# Tuning a minibinder for an HTH cro/C1-type protein

The target is an HTH cro/C1-type domain-containing protein from Eubacteriales.

Target sequence: MMNYAGLDKELLLERAGEFIVNARKKNGITQEGLLRLIDKGCNLNMDRNTLSLIERGRVATNWLNLMVIQHVLGFSFDDFINFVTNPDS

Starting binder: MTRAERLRRAQRNLRELNRLFRDGREDFEASMRTASGPEGEFQIEAFRKFEAAYLRVAAHQIRLIRRIKA

Predicted structure:
């Protein structure tokens, strides 16, 4: 059977970005607002282009980025993992 | 959806969840090589929560697979 690693990865990226956009909007903040809170609260200067690429599913959310986004937006890791890895639910 | 399709989907989801955790752990370990004090403690606590969540989701997925096979 052909390995669909590229397709599975693309879907993972899209789902992670979608989840983050939804969580940010639930918190009522803009991308600039999120970047400011991350810098202030976590002492991390995340590039706006990087956040935009993450939200659009073009770039992976590595551990540091995921951790600081989760801290600021307050979502549970359970919800994130379920959303990203179970696209049919 | 057929039993075979449910099984393939559940197995795929488990593979993706294992990959997600493995990548996250690798990134965490790399970050910890330069972290110290409160920064390091913050990352450790956050990663413990991430790992606990992974274990809960993985356990649920494994039980689902066993039920489908039974």
């Amino acid at each position: 059977m052909m390995n669909y690693a590229g397709l599975d990865k693309e879907l993972l990226l899209e789902r992670a970005g979608e989840f983050i956009v939804n969580a940010r909007k639930k918190n009522g903040i803009t991308q600039e607002g999120l970047l400011r809170l991350i810098d202030k609260g976590c002492n991390l200067n995340m590039d706006r282009n990087t956040l935009s690429l993450i939200e659009r599913g073009r770039v992976a959310t590595n551990w540091l980025n995921l951790m600081v986004i989760q801290h600021v937006l307050g979502f549970s890791f359970d919800d994130f993992i379920n959303f990203v890895t179970n696209p049919d639910s | 959806m057929t039993r075979a399709e449910r099984l393939r989907r559940a197995q795929r989801n488990l593979r993706e969840l294992n990959r997600l955790f493995r990548d996250g752990r690798e990134d965490f370990e790399a970050s910890m090589r330069t972290a110290s004090g409160p920064e390091g403690e913050f990352q450790i606590e956050a990663f413990r929560k991430f790992e606990a969540a992974y274990l809960r989701v993985a356990a649920h997925q494994i039980r689902l697979i066993r039920r489908i096979k039974a």

Every structure and outcome here is a computed prediction, not an experimental measurement.

## 1. F42→Y

Does the binder substitution F42→Y improve or worsen predicted binding? It worsens it greatly. On helix 2, F42 rests against target M67 and H71, whereas tyrosine only grazes target K25 in a shifted pose. Binder R9 also loses its salt bridge to target D88, and binder L17 leaves target T85. The added hydroxyl may not fit where the plain ring sits. The starting design remains the running best.

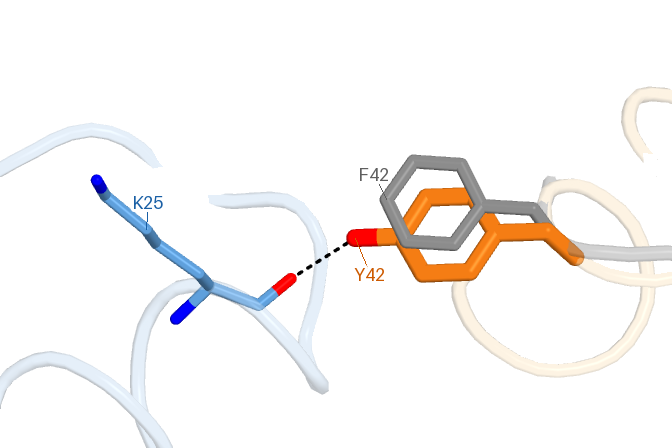
F42→Y near target K25, with the old binder overlaid on the new pose: old side chain gray, new one orange, target blue. These views use one predicted model apiece and draw its polar contacts as dashes; some don't hold up in repeat predictions, and the text doesn't count them.

## 2. A46→Q

Judge the A46→Q candidate: does predicted binding drop? No, it climbs. Both residues at this helix 2 position touch target W63 and M67, so the contacts alone do not explain the gain. A side chain larger than alanine may fill the space better. This candidate becomes the running best.

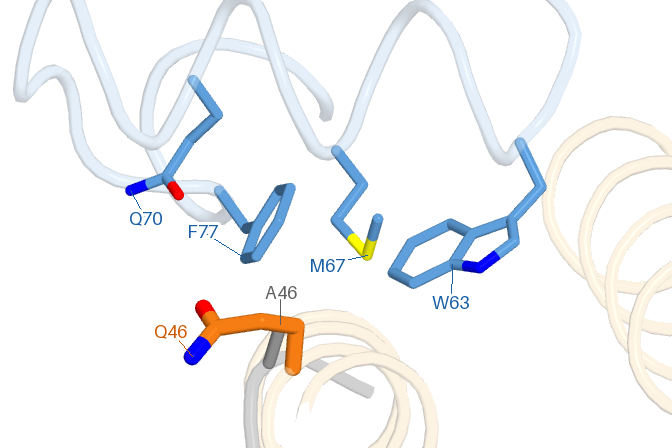
A46→Q beside target W63, M67, Q70 and F77.

## 3. L17→I, D27→E, F28→L

Do L17→I, D27→E and F28→L leave predicted affinity intact? No, it drops sharply, and they are discarded. On helix 1 of the running best, L17 touches target T85, F28 meets target W63, and D27 hydrogen-bonds to that tryptophan's backbone. The candidate has no reliable bound structure. Lengthening the acid or removing the ring could disturb the fit, but neither is tested alone.

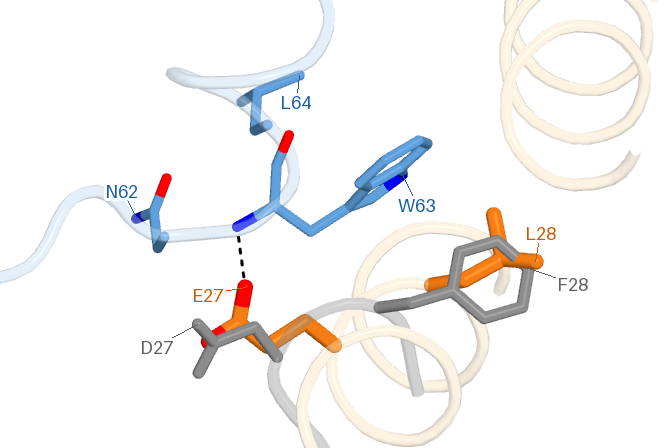
D27→E and F28→L near target N62, W63 and L64.

## 4. F28→V, F42→H, Q43→I

True or false: with F28→V, F42→H and Q43→I, predicted binding falls below the running best. True, far below, so none is kept. The candidate cannot be placed with confidence. It gives up a ring against target W63, puts a more polar ring where F42 meets target M67 and H71, and removes the amide that hydrogen-bonds to W63. Any of these could contribute.

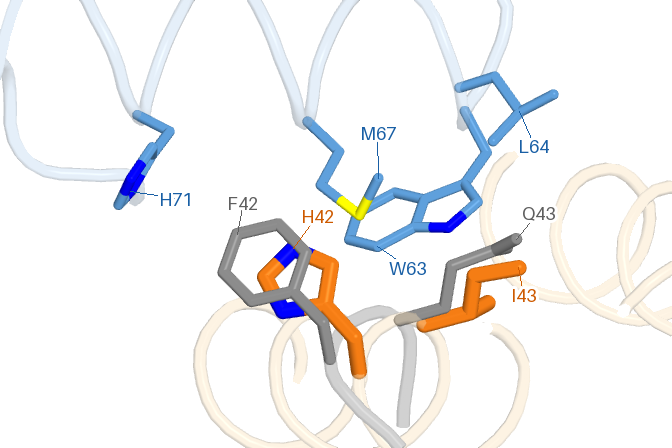
Q43→I and F42→H, overlaid on the earlier pose, with target W63, L64, M67 and H71.

## 5. G24→Q

Does G24→Q raise predicted binding? It doesn't; it lowers it severely. G24, on helix 1, only brushes target W63, yet with glutamine the binder finds no dependable pose. Glycine may allow a close approach that leaves no room for a long side chain. G24 stays.

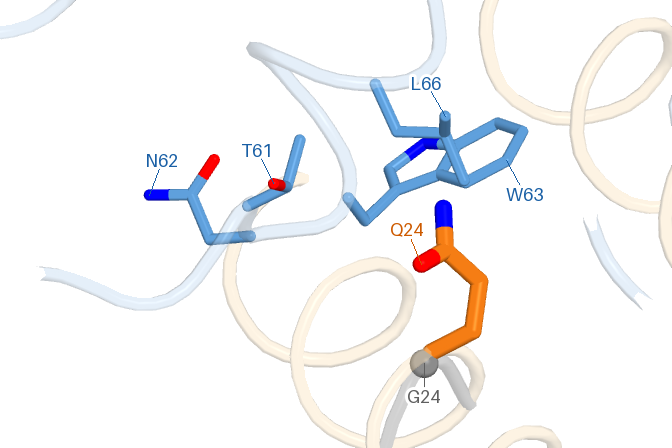
G24→Q, overlaid on the earlier pose, with target T61, N62, W63 and L66.

## 6. D27→A, F42→A, F47→V

Do D27→A, F42→A and F47→V improve or worsen modelled binding? They worsen it greatly and are set aside. Binder D27 and F47 both contact target W63, while binder F42 covers target M67 and H71. Shrinking them together probably strips away both packing and D27's hydrogen bond, though the new pose is too uncertain to show this.

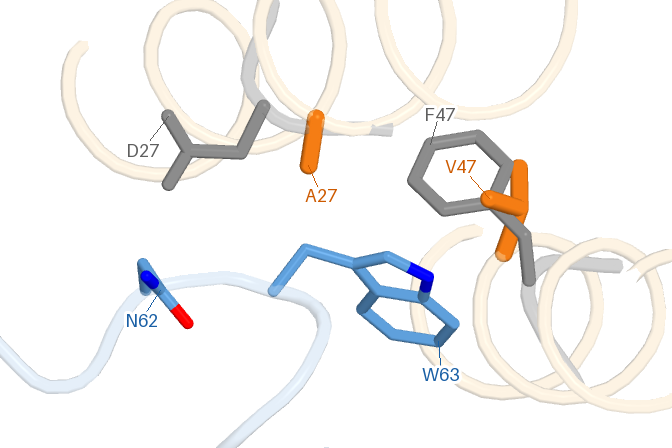
D27→A and F47→V, overlaid on the earlier pose, with target N62 and W63.

## 7. F28→V, E39→N, F50→L

Judge the candidate with F28→V, E39→N and F50→L: does predicted binding drop? Yes, steeply, so the running best stands. Binder E39 only skims target N43, but binder F50 spans target W63, L66, F77 and I81, and binder F28 also meets W63. No convincing pose emerges. Losing both rings from this hydrophobic surface is a plausible cause.

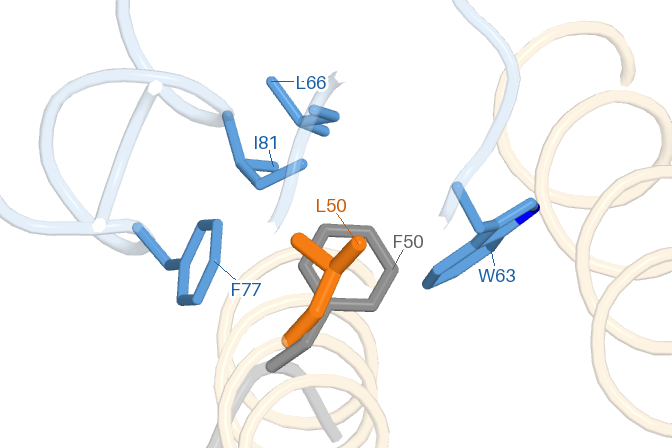
F50→L among target W63, L66, F77 and I81.

## 8. L20→Y, D27→E, F50→L

Is predicted affinity intact after L20→Y, D27→E and F50→L? No, it falls a long way, and none carries forward. Tyrosine may crowd the spot where binder L20 meets target I81 and T85, but there is no reliable pose to check. D27→E and F50→L each recur from an earlier losing candidate, which makes them suspects without isolating either.

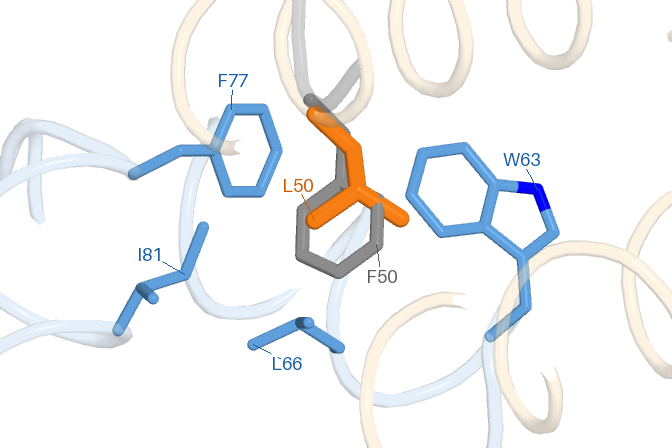
F50→L, overlaid on the earlier pose, with target W63, L66, F77 and I81.

## 9. R19→A

True or false: with R19→A, the binder is expected to bind less well than the running best. False; it does about as well. On helix 1, R19 only lightly touches target D8, K9 and L12, and alanine makes no lasting contact. There seems to be little to lose here. With no gain, R19 stays.

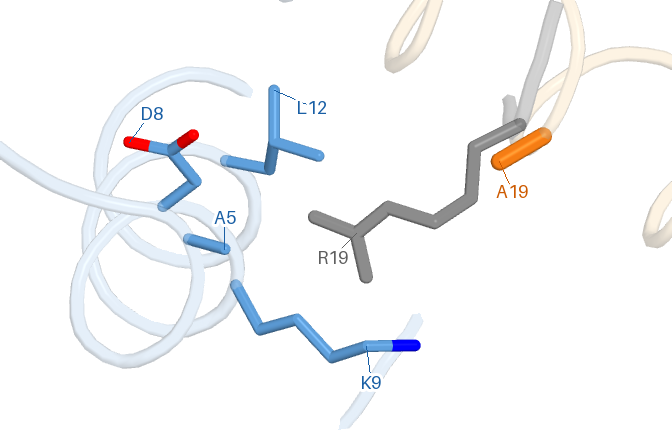
R19→A near target A5, D8, K9 and L12.

## 10. N13→S, D27→S, Q46→T

Do N13→S, D27→S and Q46→T raise predicted binding? They don't; it is flat, and they are not adopted. Binder S13 keeps the hydrogen bond to target N86 and adds one to the target's T85 backbone. Binder S27 preserves the bond to the target's W63 backbone, suggesting that a small polar residue can stand in for aspartate. Binder T46 additionally reaches target F77, while binder F50 loses target L66.

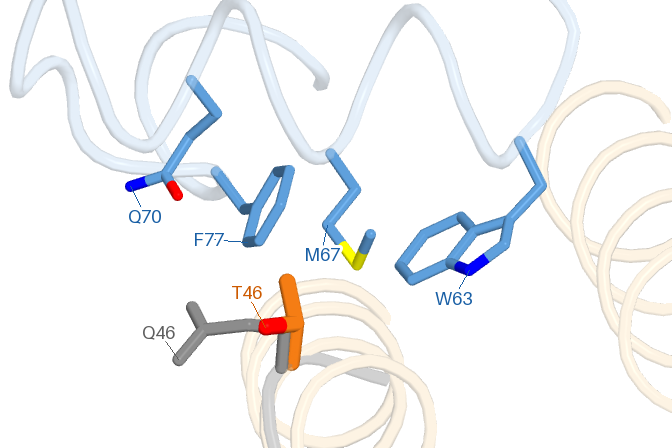
Q46→T beside target W63, M67, Q70 and F77.

## 11. E16→L, K49→R, H60→R

Do E16→L, K49→R and H60→R improve or worsen predicted binding? They improve it. On helix 1, E16 holds a negative charge near target D8; leucine removes that likely repulsion and nestles against target D8, L12, T85 and P87. On helix 2, R49 touches target F77 as lysine does, and R60 hydrogen-bonds to target N82, whereas histidine has no stable partner.

Nearby, binder R15 gains a salt bridge to target D8 and binder R19 bonds to the target's A5 backbone, although binder V57 loses target N82. No substitution can take sole credit, and all three enter the running best.

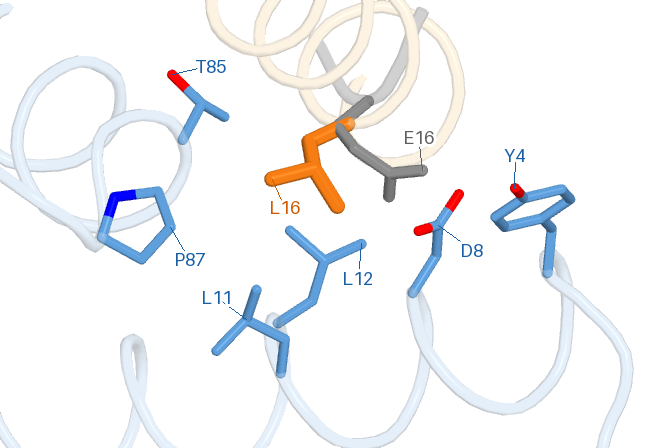
E16→L among target Y4, D8, L11, L12, T85 and P87.

## 12. Q46→M

Judge the Q46→M candidate: does computed binding drop? No, it holds steady. Methionine keeps target W63 and M67 and adds F77, while binder V57 regains target N82. Glutamine's amide therefore seems dispensable, but extra hydrophobic contact brings no clear reward. Q46 stays.

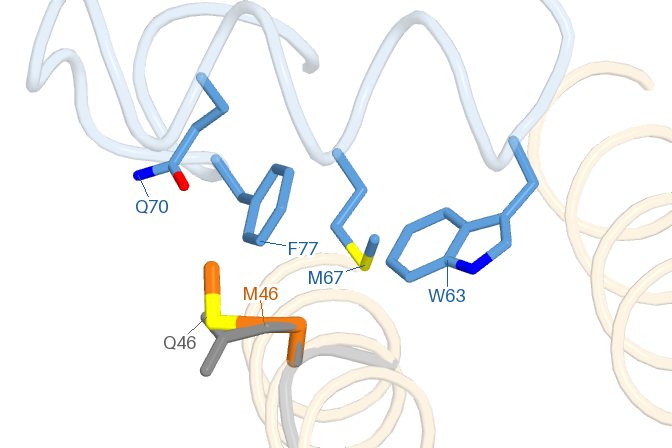
Q46→M beside target W63, M67, Q70 and F77.

## 13. R9→M

Does R9→M leave predicted affinity intact? Yes, it is about the same. This helix 1 position still lies against target D88 but loses its salt bridge, perhaps at little cost because binder R12 also pairs with D88. The running best keeps R9.

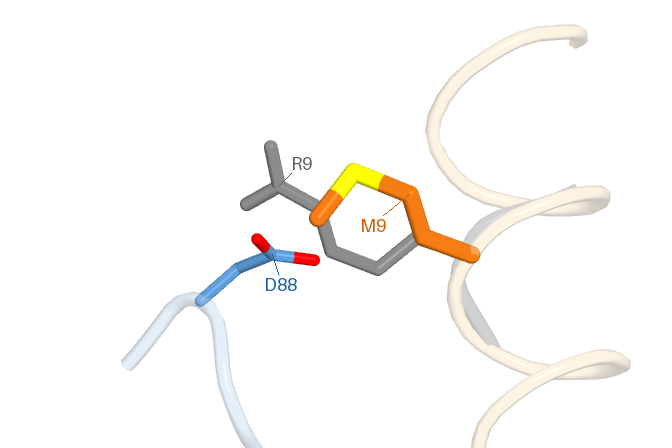
R9→M next to target D88.

## 14. N13→S, R19→L, Q46→K

True or false: N13→S, R19→L and Q46→K weaken predicted binding. False; it roughly matches the running best, which is retained. Binder S13 again bonds to target T85 and N86. Binder L19 touches target D8 and L12, shedding both a like-charge pairing with target K9 and the bond to target A5. Binder K46 adds hydrogen bonds to target Q70 and H71, but packing on target T85 and L66 thins elsewhere. Gains and losses may cancel.

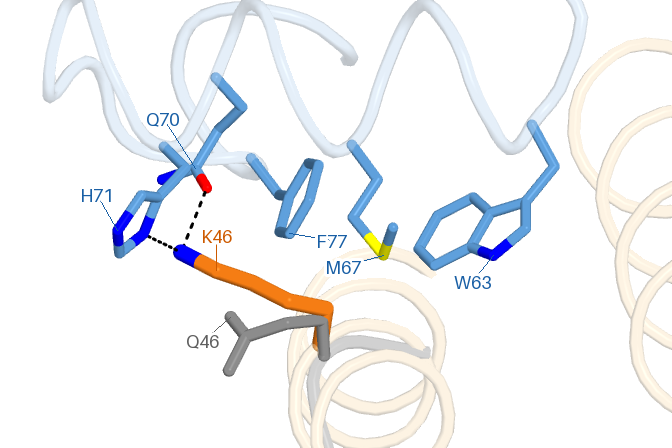
Q46→K with target W63, M67, Q70, H71 and F77.

## 15. R56→I

Does R56→I raise modelled binding? It doesn't; binding is level. On helix 2, R56 forms a salt bridge with target D78, while isoleucine has no consistent contact. The bridge appears to add little, possibly because water competes for both charges. The substitution is not kept.

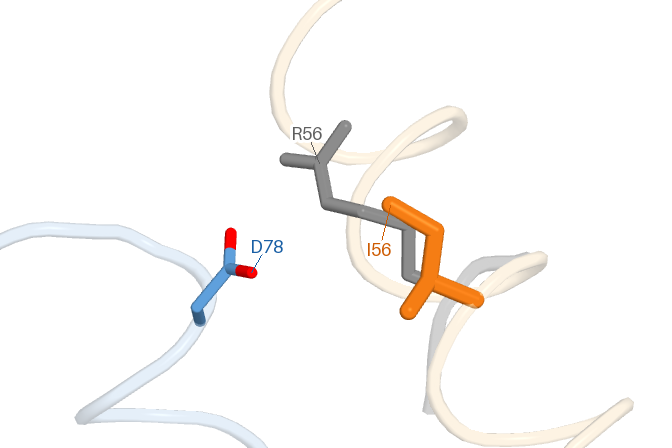
R56→I near target D78.

## 16. N13→K

Does N13→K improve or worsen predicted binding? Neither; it looks neutral. Lysine trades the hydrogen bond to target N86 for one to N82 and lies along target T85 and P87. Binder R12 swaps its salt bridge with target D88 for a bond to the target's P87 backbone. This region seems to accept alternative polar arrangements. N13 stays.

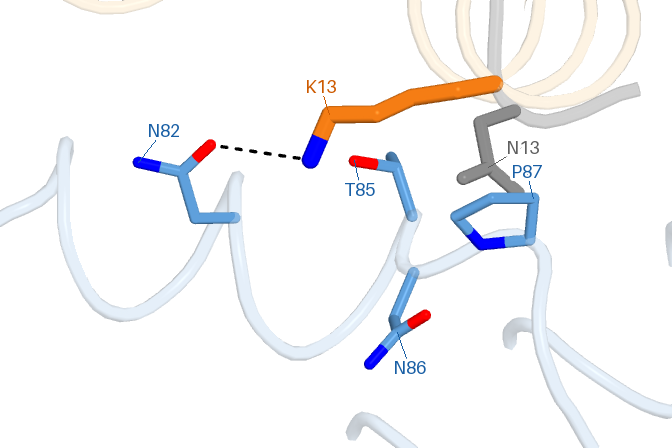
N13→K among target N82, T85, N86 and P87.

## 17. G24→H, F47→I, A53→L

Judge the candidate with G24→H, F47→I and A53→L: does predicted binding drop? Yes, drastically, and it is discarded. Histidine adds bulk near target W63, isoleucine removes a ring from that same tryptophan, and leucine may overfill alanine's place against target F77 and D78. Crowding at binder position 24 would agree with G24→Q, but without a trustworthy pose the cause remains open.

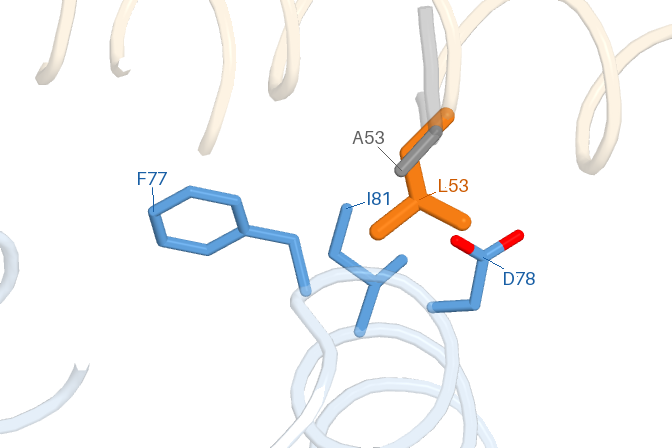
A53→L, overlaid on the earlier pose, with target F77, D78 and I81.

## What this target wants from a binder

The overall best is candidate 11, which carries A46→Q, E16→L, K49→R and H60→R and is predicted to bind far better than the start.

Final binder: MTRAERLRRAQRNLRLLNRLFRDGREDFEASMRTASGPEGEFQIEQFRRFEAAYLRVAARQIRLIRRIKA

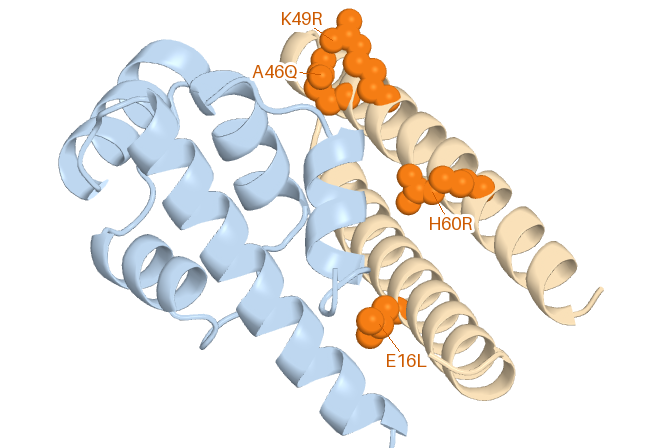
The final complex, with the target pale blue, the binder pale orange and the side chains that differ from the start as orange spheres.

The predictions favor an aromatic core: binder F28, F47 and F50 around target W63, with F50 extending to target L66, F77 and I81, and binder F42 against target M67 and H71. Of these, only F42 is tested alone. They also favor glycine at binder position 24 and a short hydrogen-bonding residue, aspartate or serine, at 27.

Binder position 46 does better with glutamine than alanine, and tolerates methionine or, alongside other substitutions, threonine or lysine. Leucine at 16, near target D8 and L12, is favored together with arginines at 49 and 60. Binder positions 9, 13, 19 and 56 appear forgiving.

The predictions argue against tyrosine at binder position 42, bulk at 24, and combinations that shrink the phenylalanines surrounding target W63.